The starting design is a 118-residue nanobody that sets all three of its binding loops against a carboxypeptidase regulatory-like domain-containing protein from Pirellulales.

Target sequence: MRFQIALQLALLAALTSLGCGGSGPTLAPVTGKVLLDGKPLATGQVLTQPTAGRGANGSIQSDGTFTLSSGREPGAMVGTHQVAVVAYEGSGSTSPEAPQGKLLVPQRYTSTENSGLTIEVSSGENTPTLELTSAK

Starting nanobody: QVQLQESGGGLVQAGGSLRLSCAASGTYLFYPYMGWYRQAPGKERELVAGINILGGTNYADSVKSRFTISRDNAKNTVYLQMNSLKPEDTAVYYCAASKGADRNMDYWGQGTQVTVSS

The predicted pose of the binder on its target:
């Protein structure tokens, strides 16, 4: 009884000892927020491109929050990312043939090269705020 | 630099189907807008179908209901399912991508020939 319990606890501890298995790009969690003119942007996508390697994306929730993934893997590569934000009117439509609505953000924000937005992704938790403005 | 590689073109009889694929390679970018254009001999290049990063689509009237554009953002790949093909669909089909949300395309593939025989 006691040896079996101790062995099971050791196996569980070994399984929770997360040092094994992971090789791949260094990703860190990113859960951020998008504001437009100080108000949460309630829809859209955040797109990121690091200096080298895989970009990330995340859907913007109704409260303006987003969580980044790199492909199917949670998180974004550690380093500096240029950022784009793309949001359209009616992007919550359930029809796959629904017409594309107007941009909800200035066009400059829709390109990582033109937006002027960046995220610095560090190891550990990342909670950036992206502040967009309609101003010229 | 970005490279767009089309595949899936060829010869097909009228009423048939083809599926085009376009894979983006090089720098790992998400494109806010991607699309398919076509150019028949002696004609101007025209938009066939476009798709934004959110899955919103637009189609030329001549292909609406027969063609379906889709994308897999994880693979940086866009597809064109072409059904009920007609001889007037014969053209070189080009994949294109924009760095922004507008339809001013920044990157073009080399094209794939689609030939629809009667």
């Amino acid at each position: 009884m006691r040896f079996q319990i101790a062995l099971q606890l050791a196996l569980l501890a070994a399984l929770t000892s997360l040092g094994c298995g992971g090789s791949g790009p260094t990703l860190a969690p990113v859960t951020g927020k998008v504001l437009l003119d100080g108000k949460p942007l309630a829809t859209g996508q955040v797109l990121t491109q690091p200096t080298a390697g895989r970009g990330a994306n995340g859907s913007i929730q109704s409260d303006g929050t987003f969580t980044l993934s790199s492909g199917r893997e949670p998180g974004a590569m550690v380093g500096t990312h240029q950022v784009a934000v793309v949001a359209y009117e009616g992007s919550g439509s359930t029809s796959p043939e629904a017409p594309q609505g107007k941009l909800l953000v200035p066009q400059r924000y829709t390109s990582t090269e033109n937006s002027g937005l960046t995220i610095e992704v560090s190891s550990g938790e990342n909670t950036p705020t992206l502040e967009l403005t309609s101003a010229k | 630099q970005v490279q767009l590689q089309e595949s899936g073109g060829g010869l097909v009889q009228a009423g048939g189907s083809l599926r085009l694929s376009c894979a983006a390679s090089g720098t790992y970018l998400f494109y806010p807008y991607m699309g398919w254009y076509r150019q028949a001999p002696g004609k101007e290049r025209e938009l066939v179908a476009g798709i934004n990063i959110l899955g919103g689509t637009n189609y030329a009237d001549s292909v609406k209901s027969r063609f379906t554009i889709s994308r897999d953002n994880a693979k940086n790949t866009v597809y064109l399912q072409m059904n009920s093909l007609k001889p007037e669909d014969t053209a070189v089909y080009y994949c294109a991508a924009s760095k922004g949300a507008d339809r001013n395309m920044d990157y073009w593939g080399q094209g794939t020939q689609v030939t629809v025989s009667s």

Numbering runs sequentially along each chain, not by an antibody scheme. CDR1 and CDR2 cover a strand surface around target Leu47 and Val86, CDR2 also reaches target Gln100 in a loop, and CDR3 meets target Gln107, Thr110 and Glu113. All structures and outcomes here are computed predictions, plausible but untested by experiment. Each mutant is compared with the baseline, the best design so far.

## Mutant 1: K99Y

Q: Binder Lys99 in CDR3 forms a salt bridge with target Glu113 and a backbone hydrogen bond to Ser111. K99Y: keep or toss, binding-wise?

A: Toss; predicted binding worsens. No reliable pose emerges. Tyrosine has no positive charge to offer the glutamate, which probably accounts for the loss.

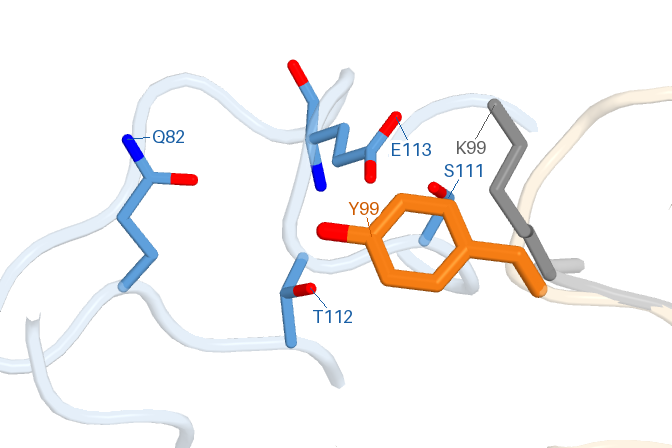
K99Y is overlaid on the baseline pose, with the old side chain gray, the new one orange, and target residues including Ser111 and Glu113 blue. These views use one predicted model apiece and draw its polar contacts as dashes; some don't hold up in repeat predictions, and the text doesn't count them.

## Mutant 2: P32M

Q: Binder Pro32 in CDR1 rests against target Val86. Can the P32M mutant out-bind the baseline?

A: No, it is predicted to fall short. Its placement is uncertain, but flexible methionine may fail to hold the loop shape that proline's ring sets.

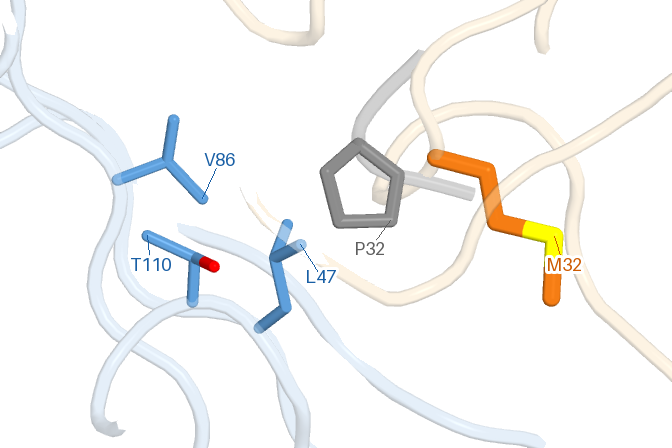
P32M is overlaid on the baseline pose near target Leu47, Val86 and Thr110.

## Mutant 3: G56D

Q: Binder Gly56 in CDR2 has no lasting contact with the target. How does G56D affect the thermodynamic favourability of binding?

A: It goes down in the model, with no dependable pose. The contacts offer no explanation, though the loop may need glycine's backbone freedom.

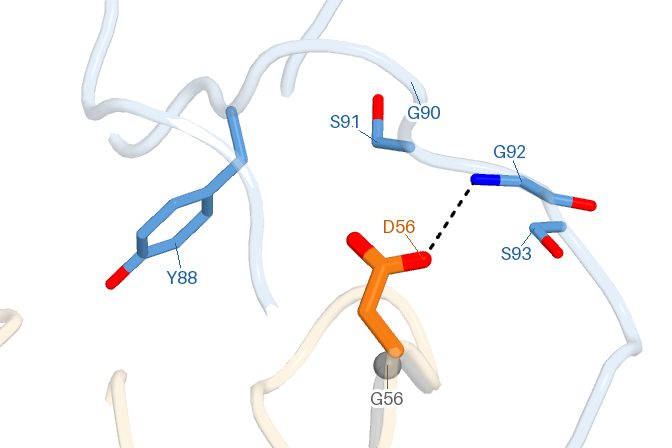
G56D is shown with target Tyr88 and Gly90 to Ser93.

## Mutant 4: L29I

Q: Binder Leu29 in CDR1 lies against target Gln49 and makes a backbone hydrogen bond to it. L29I: keep or toss?

A: Keep; predicted binding improves, and L29I joins the baseline. The hydrogen bond survives, while the side chain now leans on target Arg54. Branching nearer the backbone may suit this spot.

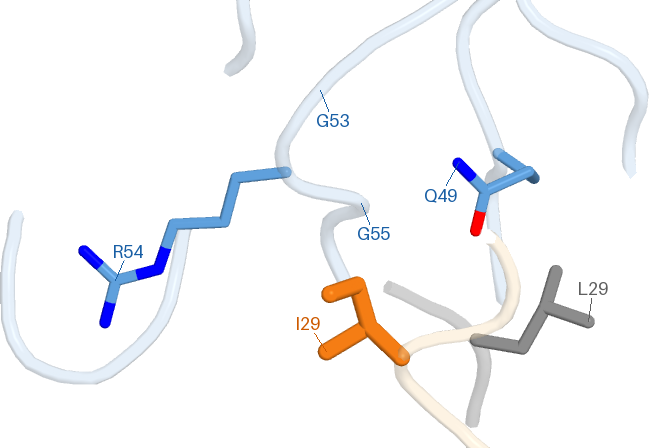
L29I is shown with target Gln49 and Arg54.

## Mutant 5: Y59K

Q: Binder Tyr59 in CDR2 only grazes target Pro96 and Glu97. Can the Y59K mutant out-bind the baseline?

A: Yes, it is predicted to, and Y59K carries forward. Lysine forms a salt bridge with target Glu97, the likely source of the gain. Binder Asn52 adds packing, and Thr57 a backbone hydrogen bond, with target Gln100, while contacts with target Gln45 (from Ile53) and Gly71 (from Ala74) lapse.

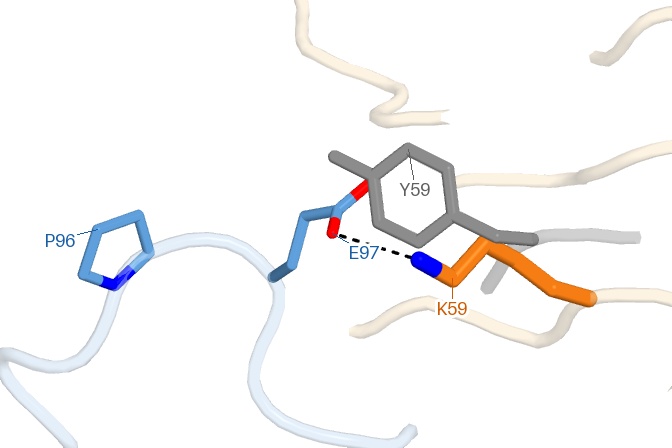
Y59K is shown with target Pro96 and Glu97.

## Mutant 6: D102K

Q: Binder Asp102 in CDR3 touches and hydrogen-bonds to target Gln107. What does D102K do to the favourability of binding?

A: It is predicted to drop sharply. The nanobody cannot be placed with confidence; lysine's length or reversed charge may be unwelcome here.

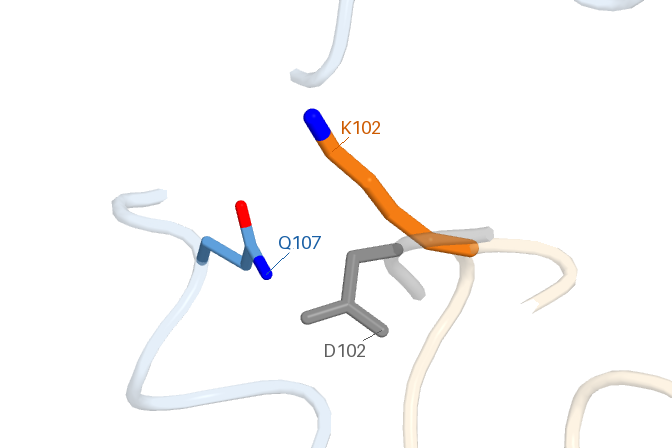
D102K is shown with target Gln107.

## Mutant 7: G100H

Q: Binder Gly100 in CDR3 brushes target Thr110 and Ser111. G100H: keep or toss?

A: Toss; modelled binding worsens greatly, and no convincing pose is found. A histidine ring may crowd the target or distort a turn that relies on glycine.

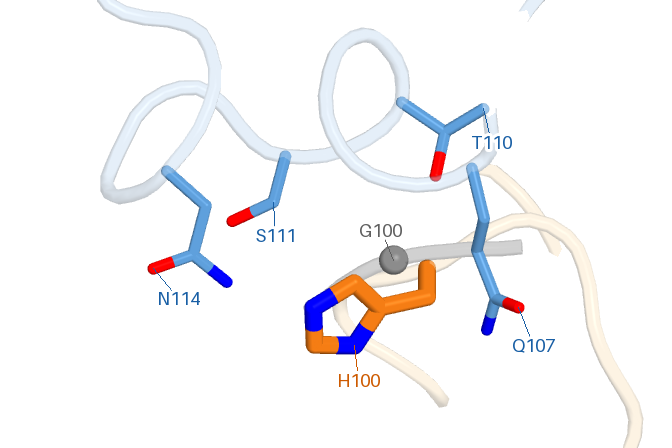
G100H is shown with target Gln107, Thr110, Ser111 and Asn114.

## Mutant 8: T27Y

Q: Binder Thr27 in CDR1 has only faint contact with target Gln49. Can the T27Y mutant out-bind the baseline?

A: No, its computed binding falls short. Tyrosine finds no steady partner, although binder Tyr28 gains a backbone hydrogen bond with target Gly55 and binder Leu54 meets target Ala87. These contacts do not explain the decline.

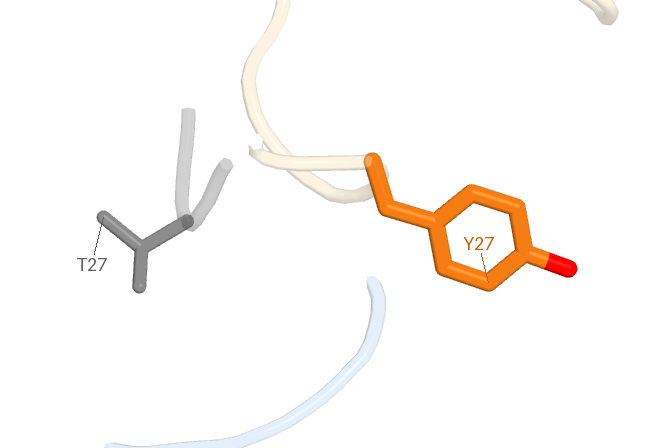
T27Y is shown with the old binder overlaid on the new pose and no target residue near enough to draw.

## Mutant 9: Y33L

Q: Binder Tyr33 in CDR1 skims target Gln100. How is the thermodynamic favourability of binding affected by Y33L?

A: It falls steeply in the prediction. Leucine still skims Gln100, but binder Asn52 no longer packs against that residue. The aromatic ring may act as a support for CDR2.

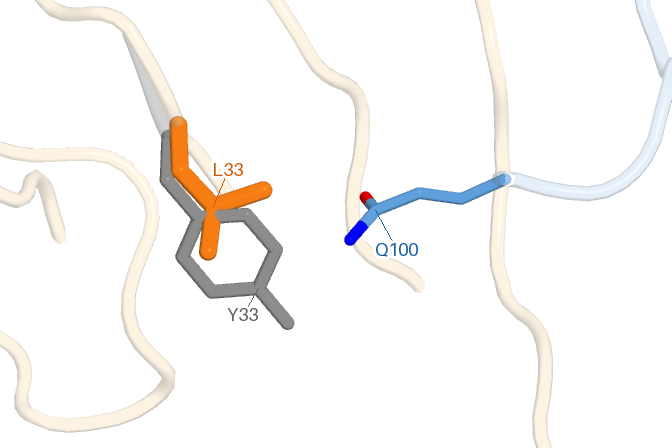
Y33L is shown with target Gln100.

## Mutant 10: D102G

Q: Binder Asp102 still holds target Gln107 through packing and a hydrogen bond. D102G: keep or toss?

A: Keep; binding is expected to improve, and D102G enters the baseline. Glycine hardly reaches Gln107, so contacts do not explain the gain. Given the lysine result, this position may prefer a small, uncharged residue that lets CDR3 relax.

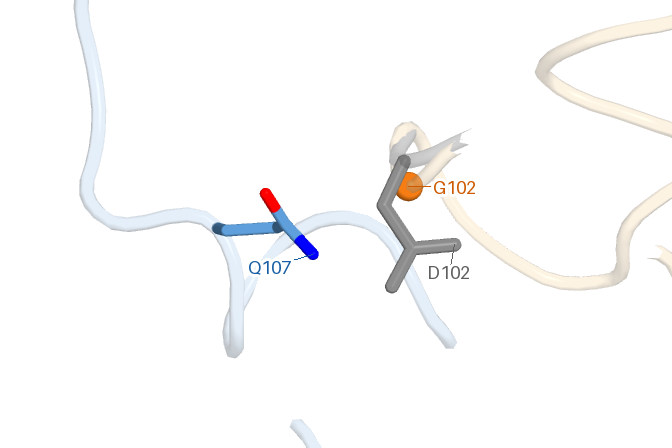
D102G is shown with target Gln107.

## Mutant 11: F30L

Q: Binder Phe30 in CDR1 spreads across target Leu47, Gly55, Ala56 and Asn57. Can the F30L mutant out-bind the baseline?

A: No, it falls short in the model. Leucine retains only Asn57. Binder Ile29, Pro32 and Ile53 pick up target Gln49, Leu47 and Gln45 respectively, but apparently cannot make up for the broad, flat ring.

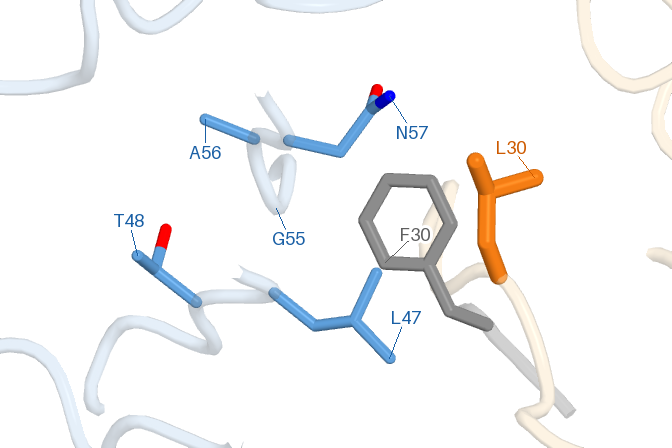
F30L is shown with target Leu47 and Gly55 to Asn57.

## Mutant 12: T57N

Q: Binder Thr57 in CDR2 nestles against target Glu97, hydrogen-bonds to the backbone of Glu97 and Ala98, and pairs backbone to backbone with Ala98 and Gln100. How does T57N affect the favourability of binding?

A: It is computed to go far down. Asparagine makes only glancing contacts, and binder framework residues Thr68 and Ile69 lose hold of target Glu97. Threonine's hydroxyl probably pins this target loop in place.

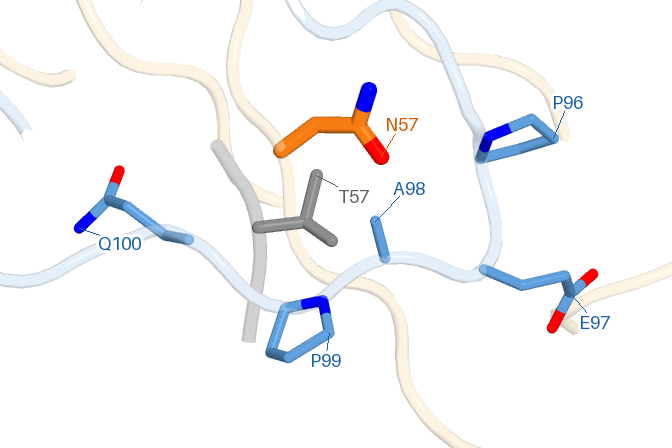
T57N is shown with target Pro96 to Gln100.

## Mutant 13: P32A

Q: Binder Pro32 still sits on target Val86. P32A: keep or toss, binding-wise?

A: Toss; predicted binding is much worse, with no trustworthy pose. Since both a larger and a smaller side chain lose, proline's ring and backbone restraint probably matter more than size alone.

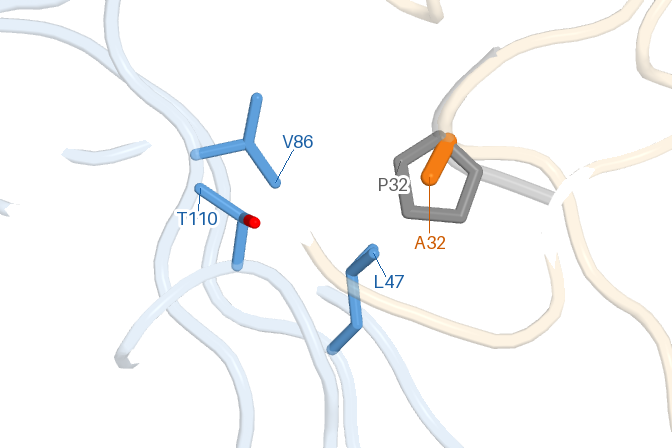
P32A is overlaid on the baseline pose near target Leu47, Val86 and Thr110.

## Mutant 14: Y33L

Q: With Gly102 now in the baseline, binder Tyr33 still just skims target Gln100. Can the Y33L mutant out-bind this baseline?

A: No, it is predicted to fall far short. Leucine has no stable contact, and the pose shifts. Binder Asn52 loses its hydrogen bond to target Gln100, and binder Thr57 loses bonds to Glu97 and Ala98. New packing on target Gln45 and Arg72 does not compensate, again suggesting that the tyrosine braces CDR2.

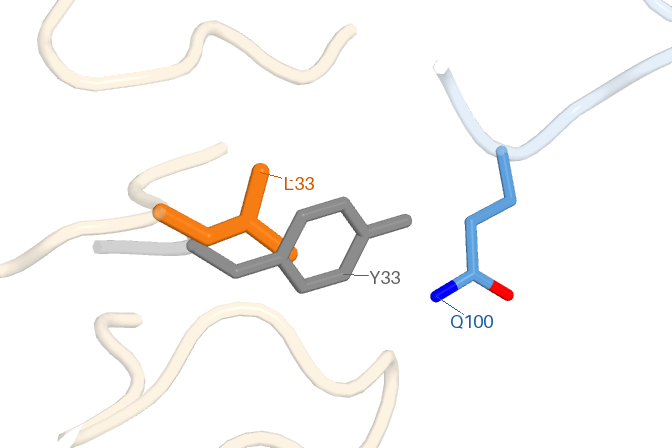
Y33L is shown with target Gln100.

## Mutant 15: I53E

Q: Binder Ile53 in CDR2 presses on target Leu47 and Val86. What does I53E do to the thermodynamic favourability of binding?

A: It plunges in the model, leaving the pose unresolved. Burying a carboxylate against two hydrophobic side chains would probably strip away its water without supplying a partner.

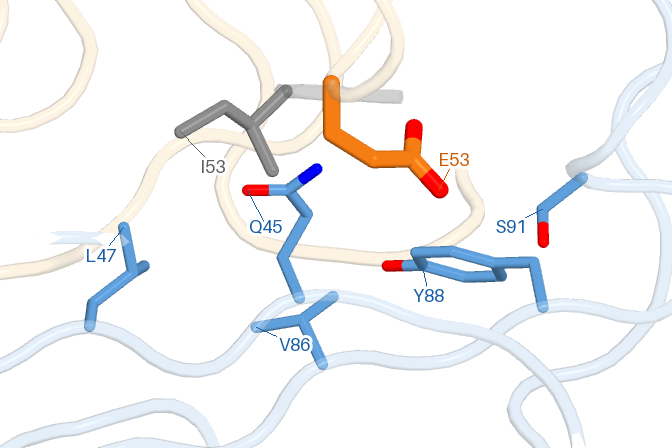
I53E is shown with target Gln45, Leu47, Val86 and Tyr88.

## Mutant 16: T57Q

Q: Binder Thr57 grips target Glu97, Ala98 and Gln100, using both its side chain and its backbone. T57Q: keep or toss?

A: Toss; computed binding worsens greatly. Glutamine preserves the backbone pairing and the packing on Glu97, but the side-chain hydrogen bonds vanish, as do the contacts from binder Thr68 and Ile69. Neither amide seems able to replace threonine's short-reach hydroxyl.

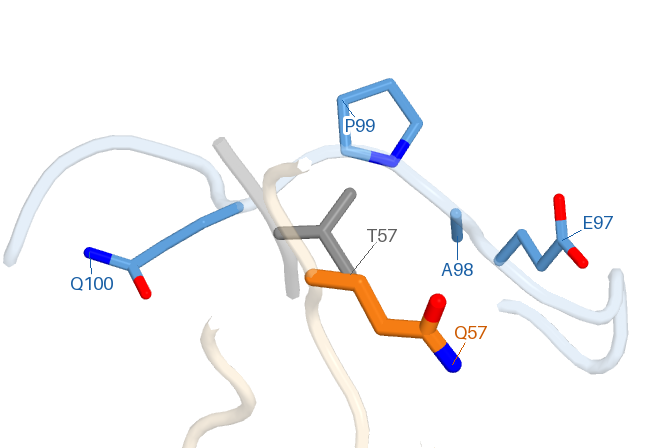
T57Q is shown with target Glu97 to Gln100.

## Mutant 17: L54Y

Q: Binder Leu54 in CDR2 fits against target Gly44 and Gln45. Can the L54Y mutant out-bind the baseline?

A: No, it is expected to fall far short. There is no credible pose to inspect, but the longer, rigid tyrosine may be too bulky for this site.

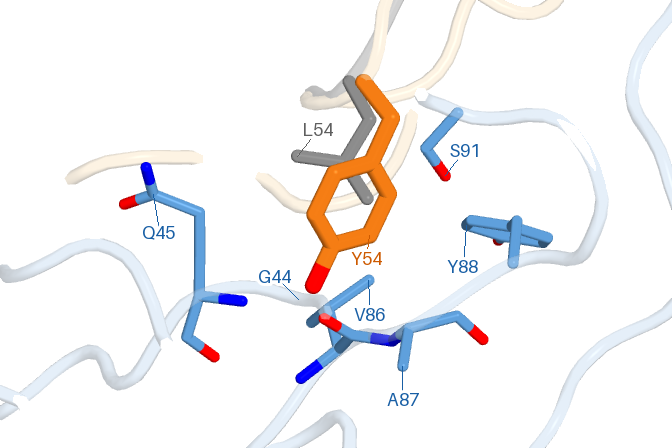
L54Y is overlaid on the baseline pose near target Gly44, Gln45 and Tyr88.

## The final design and what the target favours

The best design carries L29I/Y59K/D102G. It is predicted to bind far better than the start, with moderate confidence in the modelled interface.

Final nanobody: QVQLQESGGGLVQAGGSLRLSCAASGTYIFYPYMGWYRQAPGKERELVAGINILGGTNKADSVKSRFTISRDNAKNTVYLQMNSLKPEDTAVYYCAASKGAGRNMDYWGQGTQVTVSS

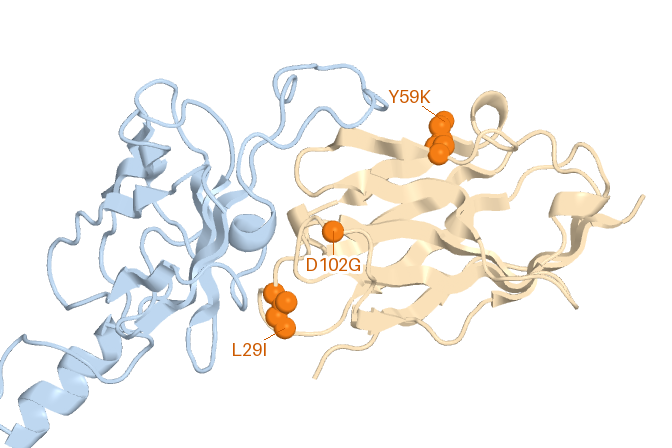
The final complex has the target in pale blue, the binder in pale orange, and the substituted side chains as orange spheres.

The predictions favour closely fitted hydrophobic cover for the target's strands: binder Phe30 over target Leu47 and Gly55 to Asn57, Pro32 on target Val86, Ile53 across target Leu47 and Val86, and Leu54 beside target Gly44 and Gln45. Nearby, isoleucine is preferred to leucine at binder position 29.

Around this core, they favour specific polar partners. Binder Thr57 bonds to the backbone of the target's Glu97 to Gln100 loop, and binder Asn52 bonds to Gln100, apparently braced by Tyr33. Binder Lys59 and Lys99 pair with target Glu97 and Glu113, while the small binder Ala101 tucks against target Leu103 and Thr110.

The predictions disfavour a negative charge at binder position 53, tyrosine at 27, 54 or 99, amides at 57, and removing the rings at 30, 32 or 33. At binder positions 56, 100 and 102 they favour glycine over every alternative tried, even though it makes little or no contact with the target.